# Substitutions in a nanobody against a ferredoxin domain

A proline in a surface loop of the target, a (2Fe-2S) ferredoxin domain-containing protein from Myxococcota, presents its nonpolar ring to the starting nanobody. Around it lie isoleucines, aspartates and exposed backbone. All structures and binding changes described here come from computation, and none has been measured at the bench.

Target sequence: MPRRHLFVCTNPRASGKPACGPRGGDALAAAVQNLLIARGATDVLVTTCGCLGPCFDGPNAVVYPDAIWYAALEVSDAAGLVEHLIDGTPLAAKIADAPGTGSGS

Starting nanobody: QVKLEESGGGLVQAGRSLRLSCAASEHFSNIILMGWFRQAPGKERESVAVIMWSSGKASYADSVKGRFTISRDNAKKTLYLQMNSLKPEDTAVYYCAARDEENPYRFSWGQGTQVTVSS

Here is the predicted structure of the unmutated complex.
């Protein structure tokens, strides 16, 4: 099993509402993967997935086993996510509660 | 009862320092992460600094890098924020926040401590 694993929401939504996929989730995951390859990191993973909860503030992501959730991610955040994956340093600016756990407070 | 208790806030002149403390109750089990957040009047709460509890790896908002240092004492379950070179823009209510293995999906929040930086 990987030392750390990033899951990035890329869920497209049929309703035309904002979703992690159309808001750059795929581009973010690709940027992270490219940086991992460039760094020669072989013991960490990035996986795209469709089910992390509401994507209103997307893209959303989570890193396990640390259980650190992120929201409102941009492609420019890829380097910070890679630092979390490799070194364990969290990306403070984007840390959020897990999707669907709060009323917005 | 799970509680976070902040202290160390106050009124201070620009350029000076303050040190915030946050004591976590013994009811927190296996703390995952703690951090400091702040909210100025009329603004959204923003992260200031966070620290992974086990490893001590820390991250900072760009606006405080080089001026603020987050640290923790594992044995005392206490979080600290050393705030140097304070600016009027740092004026806010500062909140301690934590996640542990029993509540890993949402932060638990303290009641906050006011920091006011006068010019």
């Amino acid at each position: 099993m990987p030392r750390r694993h990033l899951f990035v929401c890329t869920n497209p939504r049929a309703s035309g509402k904002p979703a992690c996929g159309p808001r750059g989730g795929d581009a973010l995951a690709a940027a992270v993967q490219n940086l991992l390859i460039a760094r020669g990191a072989t013991d960490v993973l990035v996986t795209t997935c469709g089910c992390l909860g509401p994507c209103f503030d997307g893209p959303n992501a989570v890193v396990y086993p640390d259980a650190i959730w992120y929201a409102a991610l941009e492609v420019s955040d890829a380097a910070g996510l890679v630092e979390h994956l490799i070194d364990g340093t969290p990306l403070a600016a984007k840390i959020a509660d897990a999707p669907g756990t709060g009323s917005g407070s | 009862q799970v509680k976070l208790e902040e202290s160390g806030g106050g009124l201070v002149q620009a350029g000076r320092s303050l040190r915030l403390s946050c004591a976590a109750s013994e009811h927190f089990s296996n703390i995952i992460l703690m951090g400091w957040f702040r909210q100025a009047p009329g603004k959204e709460r923003e992260s200031v600094a966070v620290i992974m509890w086990s490893s001590g790896k820390a991250s900072y908002a760009d606006s405080v890098k080089g001026r603020f240092t987050i640290s923790r004492d594992n044995a005392k379950k206490t979080l600290y924020l050393q705030m140097n070179s304070l600016k009027p823009e740092d004026t806010a209510v500062y909140y301690c926040a934590a996640r542990d293995e029993e509540n890993p999906y949402r932060f638990s929040w303290g009641q906050g401590t006011q920091v006011t930086v006068s010019s």

Numbering runs sequentially along each chain, without an antibody numbering scheme. The nanobody's CDR2 covers that proline, Pro90, while CDR1 reaches the target's Ile68 and CDR3 lies along its Ile95 to Thr101 segment. Every substitution is in the nanobody. Each variant is compared with the parent, the best design so far, and replaces it only if the modelled interface improves.

## L33D and S59P

The calculation strongly disfavors this pair and finds no reliable pose. In the parent, Leu33 of CDR1 rests against the target's Ile68, while Ser59 of CDR2 hydrogen-bonds to the backbone of the target's Pro90 and Ala92. Aspartate brings charge to a nonpolar contact, and proline removes the hydroxyl and constrains the chain. Either could be responsible.

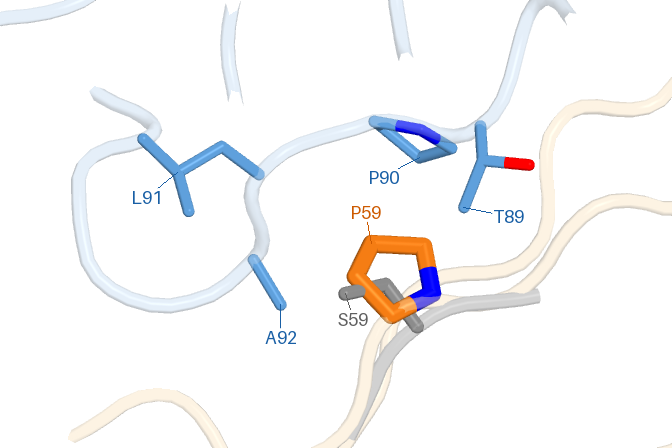
S59P laid onto the parent's pose near target Pro90 and Ala92, with the old side chain gray, the new one orange and target residues blue. Here and below, any dashes link polar atoms that lie close in one sampled model; the text counts only contacts that most of the models share.

## R99S

With R99S, the modelled interface deteriorates sharply. Arg99 in CDR3 forms a salt bridge with the target's Asp97 and a hydrogen bond to the backbone of its Ala96. The variant has no dependable pose, plausibly because serine lacks both the reach and the positive charge.

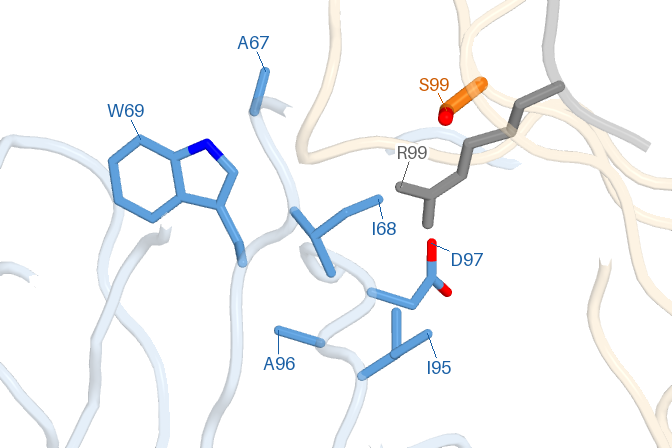
R99S beside target Ala96 and Asp97.

## K57Y and P104R

Together these substitutions are heavily disfavored, leaving the placement of the nanobody uncertain. Lys57 in CDR2 pairs with the target's Asp87 and lies against its Gly88, and tyrosine cannot keep that salt bridge. Pro104 in CDR3 only grazes the target's Ala67, but replacing it could loosen the loop. The two effects cannot be separated.

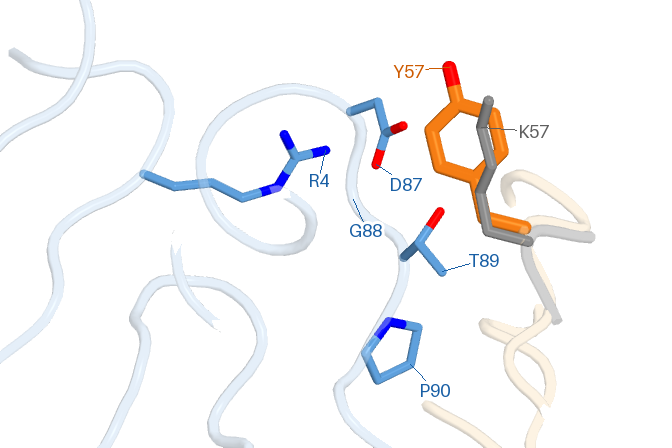
K57Y near target Asp87 and Gly88.

## M52K

The modelled interface deteriorates greatly on this single substitution, and no convincing pose emerges. Met52 in CDR2 nestles among the target's Asp66, Ile68 and Pro90. Although lysine might seem suited to the aspartate, it probably pays a high price for shedding water beside the nonpolar isoleucine and proline.

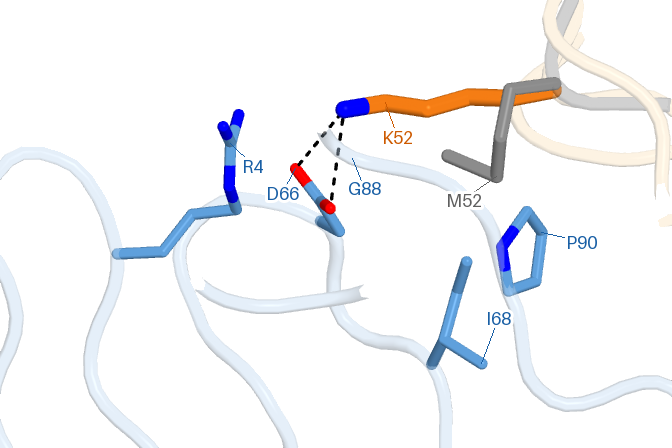
M52K among target Asp66, Ile68 and Pro90.

## L33R and A58V

This variant is strongly disfavored by the calculation and cannot be placed reliably. Arginine puts a long, charged side chain where Leu33 meets the target's Ile68. Valine adds branching at CDR2 position 58, where alanine just brushes the target's Thr89. Charge or crowding could explain the result.

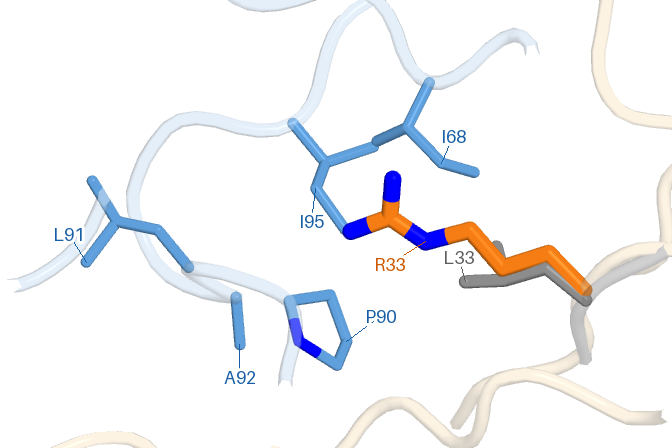
L33R laid onto the parent's pose near target Ile68, Pro90 and Ile95.

## R99K

The calculation favors R99K, and this variant becomes the parent. Lysine gives up arginine's bonds to the target's Ala96 and Asp97 and instead hydrogen-bonds to the backbone of its Ala67. The nanobody's Leu33 also gains contact with the target's Pro90. The Asp97 salt bridge is thus dispensable in the model, and a slimmer group that keeps the positive charge may fit this space better.

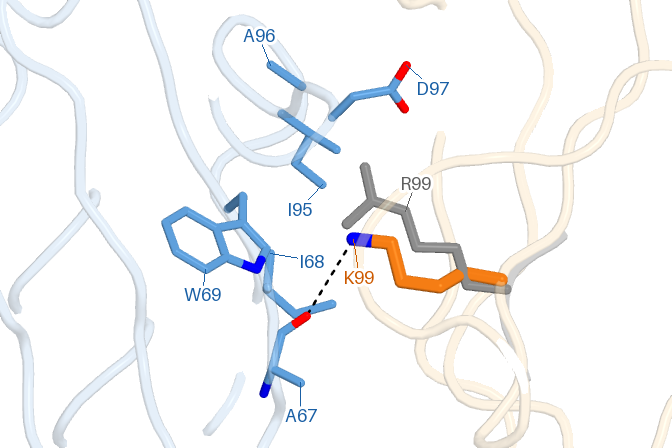
R99K near target Ala67, Ala96 and Asp97.

## K99E and Y105F

A large deterioration of the modelled interface follows, with no trustworthy pose. Glutamate reverses the charge at position 99 and cannot donate lysine's hydrogen bond to the target's Ala67 backbone. Phenylalanine removes only the hydroxyl of CDR3's Tyr105, which lies against the target's Trp69 and Ala98. The charge reversal is the more drastic change, though this pair does not isolate it.

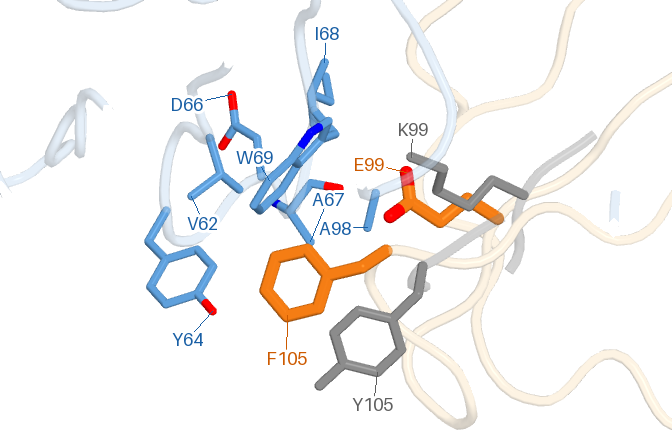
Y105F and K99E near target Ala67, Trp69 and Ala98.

## M52L and N103Y

This combination is strongly disfavored. Leu52 keeps methionine's contacts with the target's Ile68 and Pro90 but trades Asp66 for Gly88, and the nanobody's Leu33 loses touch with Pro90. Position 103 in CDR3 makes no consistent contact as either asparagine or tyrosine. These modest shifts do not explain so large a loss.

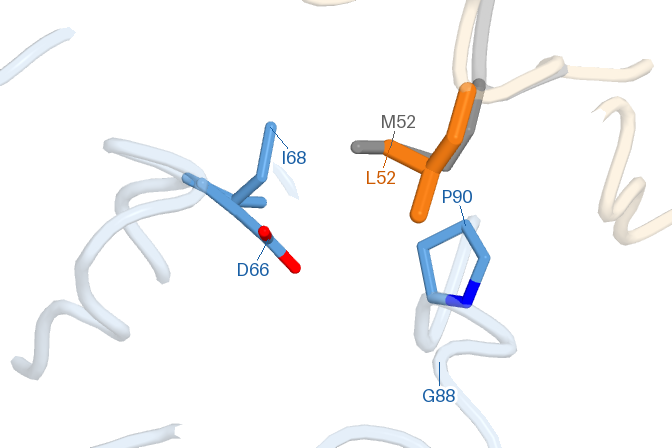
M52L among target Asp66, Ile68, Gly88 and Pro90.

## I32L and S59T

Here the modelled interface deteriorates severely, and the pose becomes unreliable. Ile32 in CDR1 only skims the target's Asp66 and Ile68. Threonine retains a hydroxyl at position 59 but adds a methyl group where serine sits against the target's Pro90 and Ala92. That may disturb the hydrogen bonds, although a contribution from Leu32 cannot be excluded.

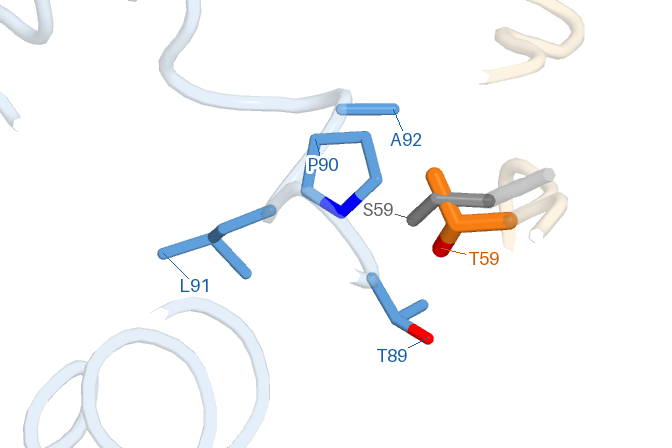
S59T beside target Pro90, Leu91 and Ala92.

## L33V and A58S

The modelled interface improves, and both substitutions join Lys99 in the new parent. Val33 keeps the contact with the target's Ile68 but no longer reaches Pro90, while Ser58 grazes the target's Thr89 as alanine did. The nanobody's framework Phe37 now meets the target's Ile95, and Ser59 retains its hydrogen bonds while no longer resting on Pro90. A smaller residue at 33 may let the surfaces settle differently, but neither substitution can take the credit alone.

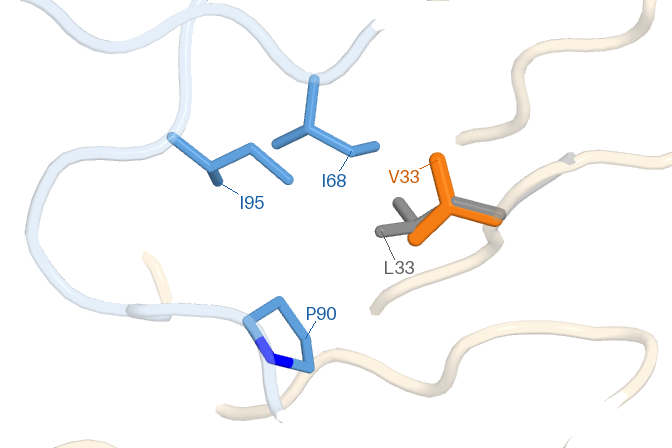
L33V near target Ile68, Pro90 and Ile95.

## K57S and S58A

These substitutions are heavily disfavored by the calculation, which yields no credible pose. Ser57 loses lysine's salt bridge to the target's Asp87 and is probably too short to cover Gly88. Position 58 merely returns to the alanine of earlier parents, so losing the lysine is the likelier cause.

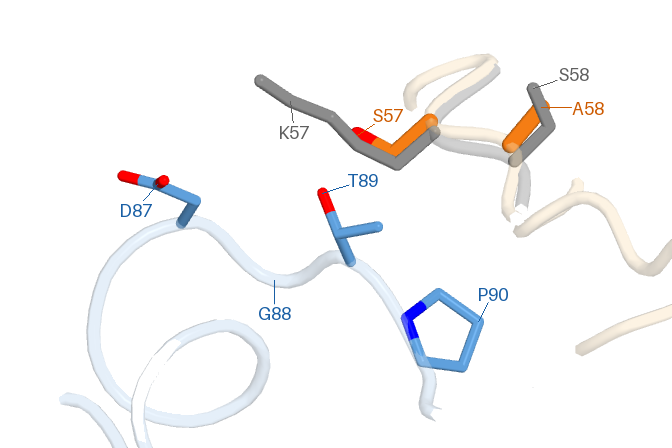
K57S and S58A along target Asp87 to Pro90.

## V33F and K99A

The calculation disfavors this variant by a wide margin and does not settle on a pose. Phenylalanine brings a bulky ring to the place where Val33 meets the target's Ile68. Alanine removes the charge at 99 and the hydrogen bond to the target's Ala67. Crowding, loss of the amine or both may be involved.

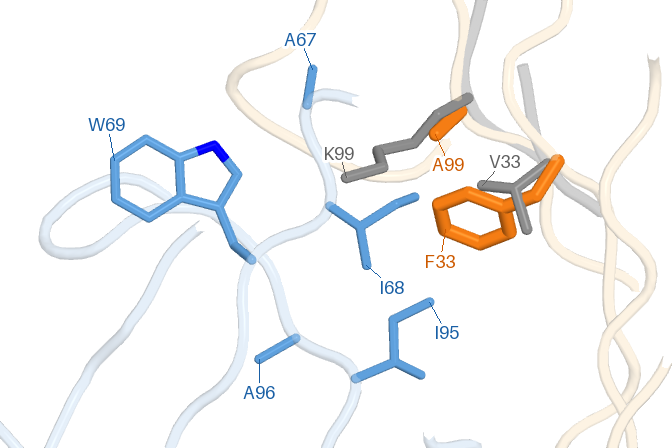
V33F and K99A laid onto the parent's pose near target Ala67, Ile68 and Ile95.

## S58Q and Y105S

The modelled interface deteriorates with this pair. Ser105 keeps the backbone-to-backbone hydrogen bond with the target's Ala98 but loses the ring's packing against Trp69 and Ala98. Gln58 still only brushes the target's Thr89, and the nanobody's Ser59 regains contact with Pro90. The missing ring is the most evident explanation, though it is not tested alone.

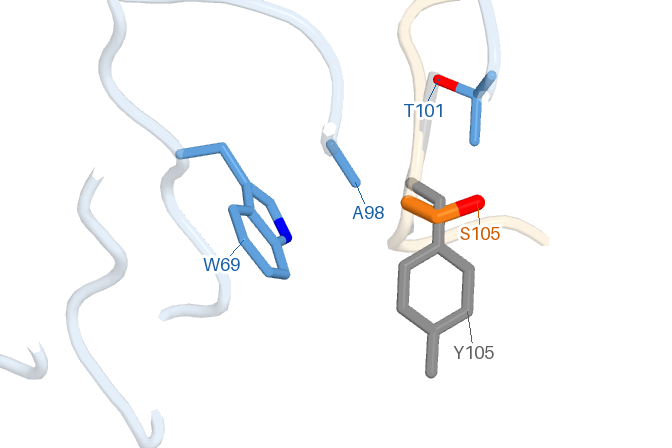
Y105S beside target Trp69, Ala98 and Thr101.

## F107I

Although it stays hydrophobic, F107I is strongly disfavored. This CDR3 position keeps its backbone hydrogen bond to the target's Asp97, but the side chain moves from Ile95 to Ala96. The nanobody's Phe37 also loses Ile95, and Ser59 loses its hydrogen bond to Ala92. New packing of nanobody Ser47 on Ala92 and Ser59 on Pro90 does not compensate. The aromatic ring appears to hold a cluster together around Ile95.

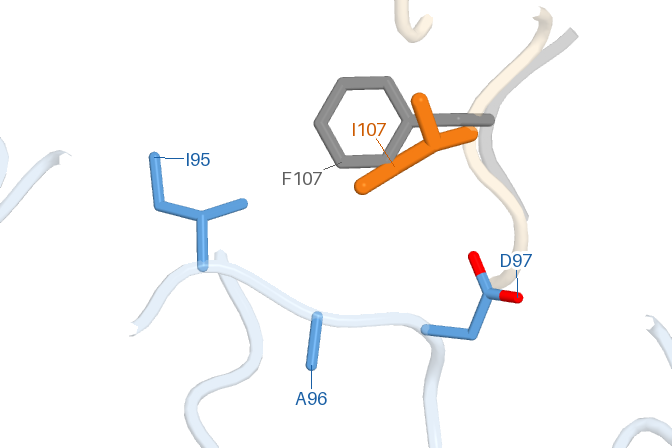
F107I beside target Ile95, Ala96 and Asp97.

## S59Y

S59Y alone makes the modelled interface deteriorate sharply, and no reliable pose is found. Tyrosine has a hydroxyl, but carries it at the far end of a large ring. It probably cannot fit where serine hydrogen-bonds to the backbone of the target's Pro90 and Ala92.

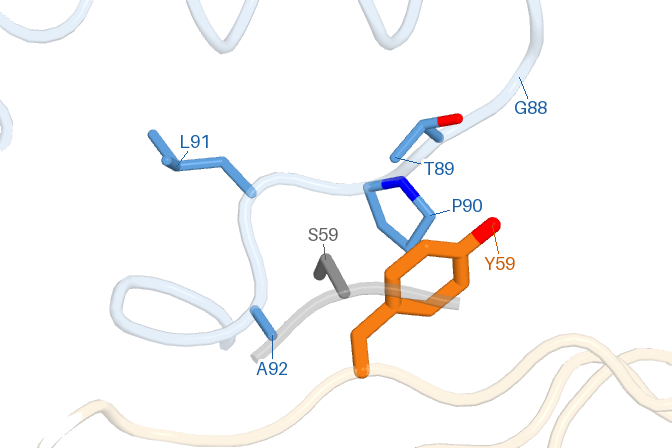
S59Y near target Gly88 to Ala92.

## R106S

The calculation is essentially indifferent to R106S, so the parent is kept. Arg106 in CDR3 lies against the target's Asp97 and Thr101, whereas serine touches only Asp97. Neither the charge nor the longer reach seems to contribute much, despite the neighboring aspartate.

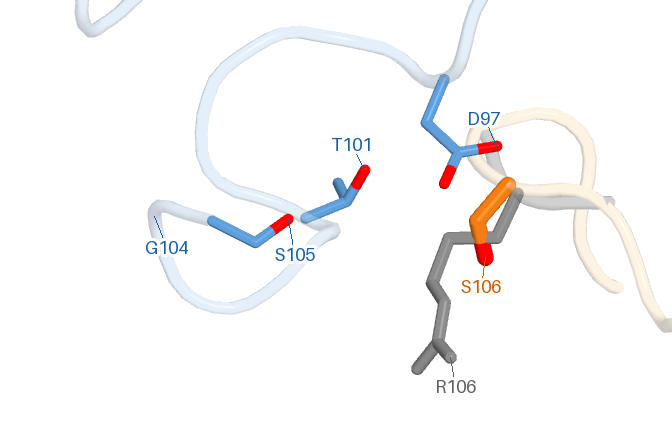
R106S near target Asp97 and Thr101.

## M52L and S58A

The modelled interface holds roughly steady, and the pair is not adopted. Leu52 keeps the target's Ile68 and Pro90 but loses Asp66, while Ala58 lightly touches Thr89 and Pro90. In the nanobody, Lys57 gains a hydrogen bond to the Asp87 backbone, Ser59 gains packing on Pro90 and Ala92, and Lys99 loses its bond to Ala67.

Leucine can therefore be tolerated at 52. This casts suspicion on N103Y in the earlier M52L variant, although that had a different parent.

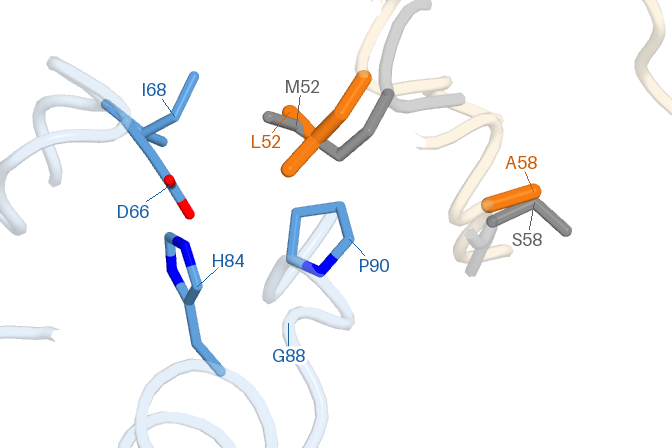
M52L and S58A near target Asp66, Ile68 and Pro90.

## Y105F

On its own, Y105F leaves the modelled interface about the same, and the parent retains tyrosine. Phenylalanine preserves both the packing on the target's Trp69 and Ala98 and the backbone hydrogen bond with Ala98. The hydroxyl appears dispensable, which points to K99E as the cause of the earlier pair's decline.

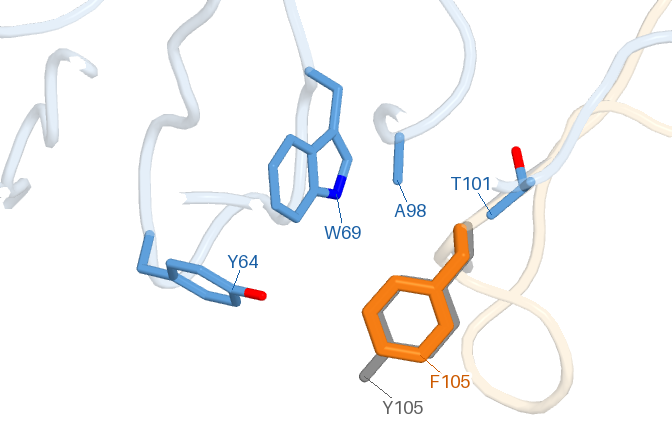
Y105F against target Trp69 and Ala98.

## S59I

Isoleucine at 59 is strongly disfavored by the calculation and leaves the pose uncertain. Its branched side chain is larger than serine's and cannot hydrogen-bond to the backbone of the target's Pro90 and Ala92. Every variant replacing Ser59 fares badly, including those that keep a hydroxyl, suggesting that small size matters along with polarity.

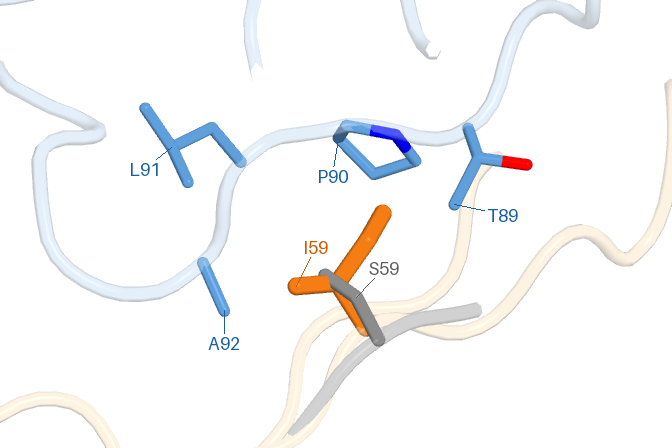
S59I laid onto the parent's pose beside target Pro90 and Ala92.

## The resulting design

The best design carries L33V, A58S and R99K. The calculation favors it greatly over the starting nanobody, although confidence in its predicted interface is only moderate.

Final nanobody: QVKLEESGGGLVQAGRSLRLSCAASEHFSNIIVMGWFRQAPGKERESVAVIMWSSGKSSYADSVKGRFTISRDNAKKTLYLQMNSLKPEDTAVYYCAAKDEENPYRFSWGQGTQVTVSS

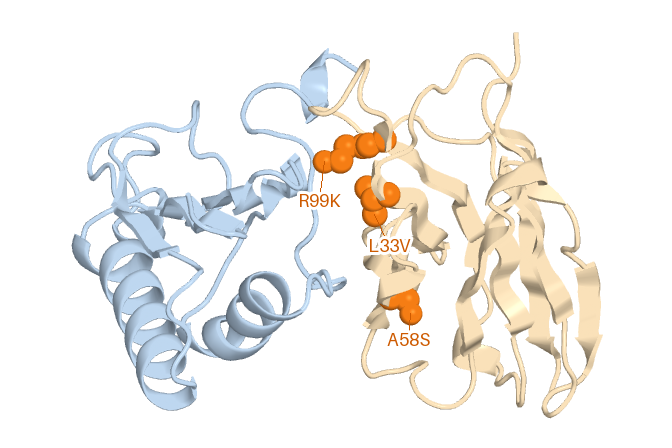
The whole final complex, with the target pale blue, the nanobody pale orange and side chains that differ from the start as orange spheres.

## What this target wants from a binder

The predictions favor nonpolar cover for the target's Ile68, Pro90 and Ile95. The nanobody supplies it with a compact Val33, methionine or possibly leucine at 52, and the ring of Phe107, joined by Val50 and Phe37. An aromatic residue at 105, either tyrosine or phenylalanine, suits the target's Trp69 and Ala98.

Among the polar contacts, the predictions favor a small serine at 59 against the target's Pro90 and Ala92 backbone, where framework Ser47 also bonds to Ala92. At 99 they favor a long, positively charged side chain, with lysine ahead of arginine. Lys57 appears worth keeping opposite the target's Asp87, though it is only replaced in paired substitutions. Position 106 tolerates serine, and 58 accepts alanine or serine.

The clearest changes to avoid are lysine at 52, larger residues at 59, serine at 99 and isoleucine at 107. Paired substitutions also caution against charge or bulk at 33, alanine or glutamate at 99, and loss of the ring at 105.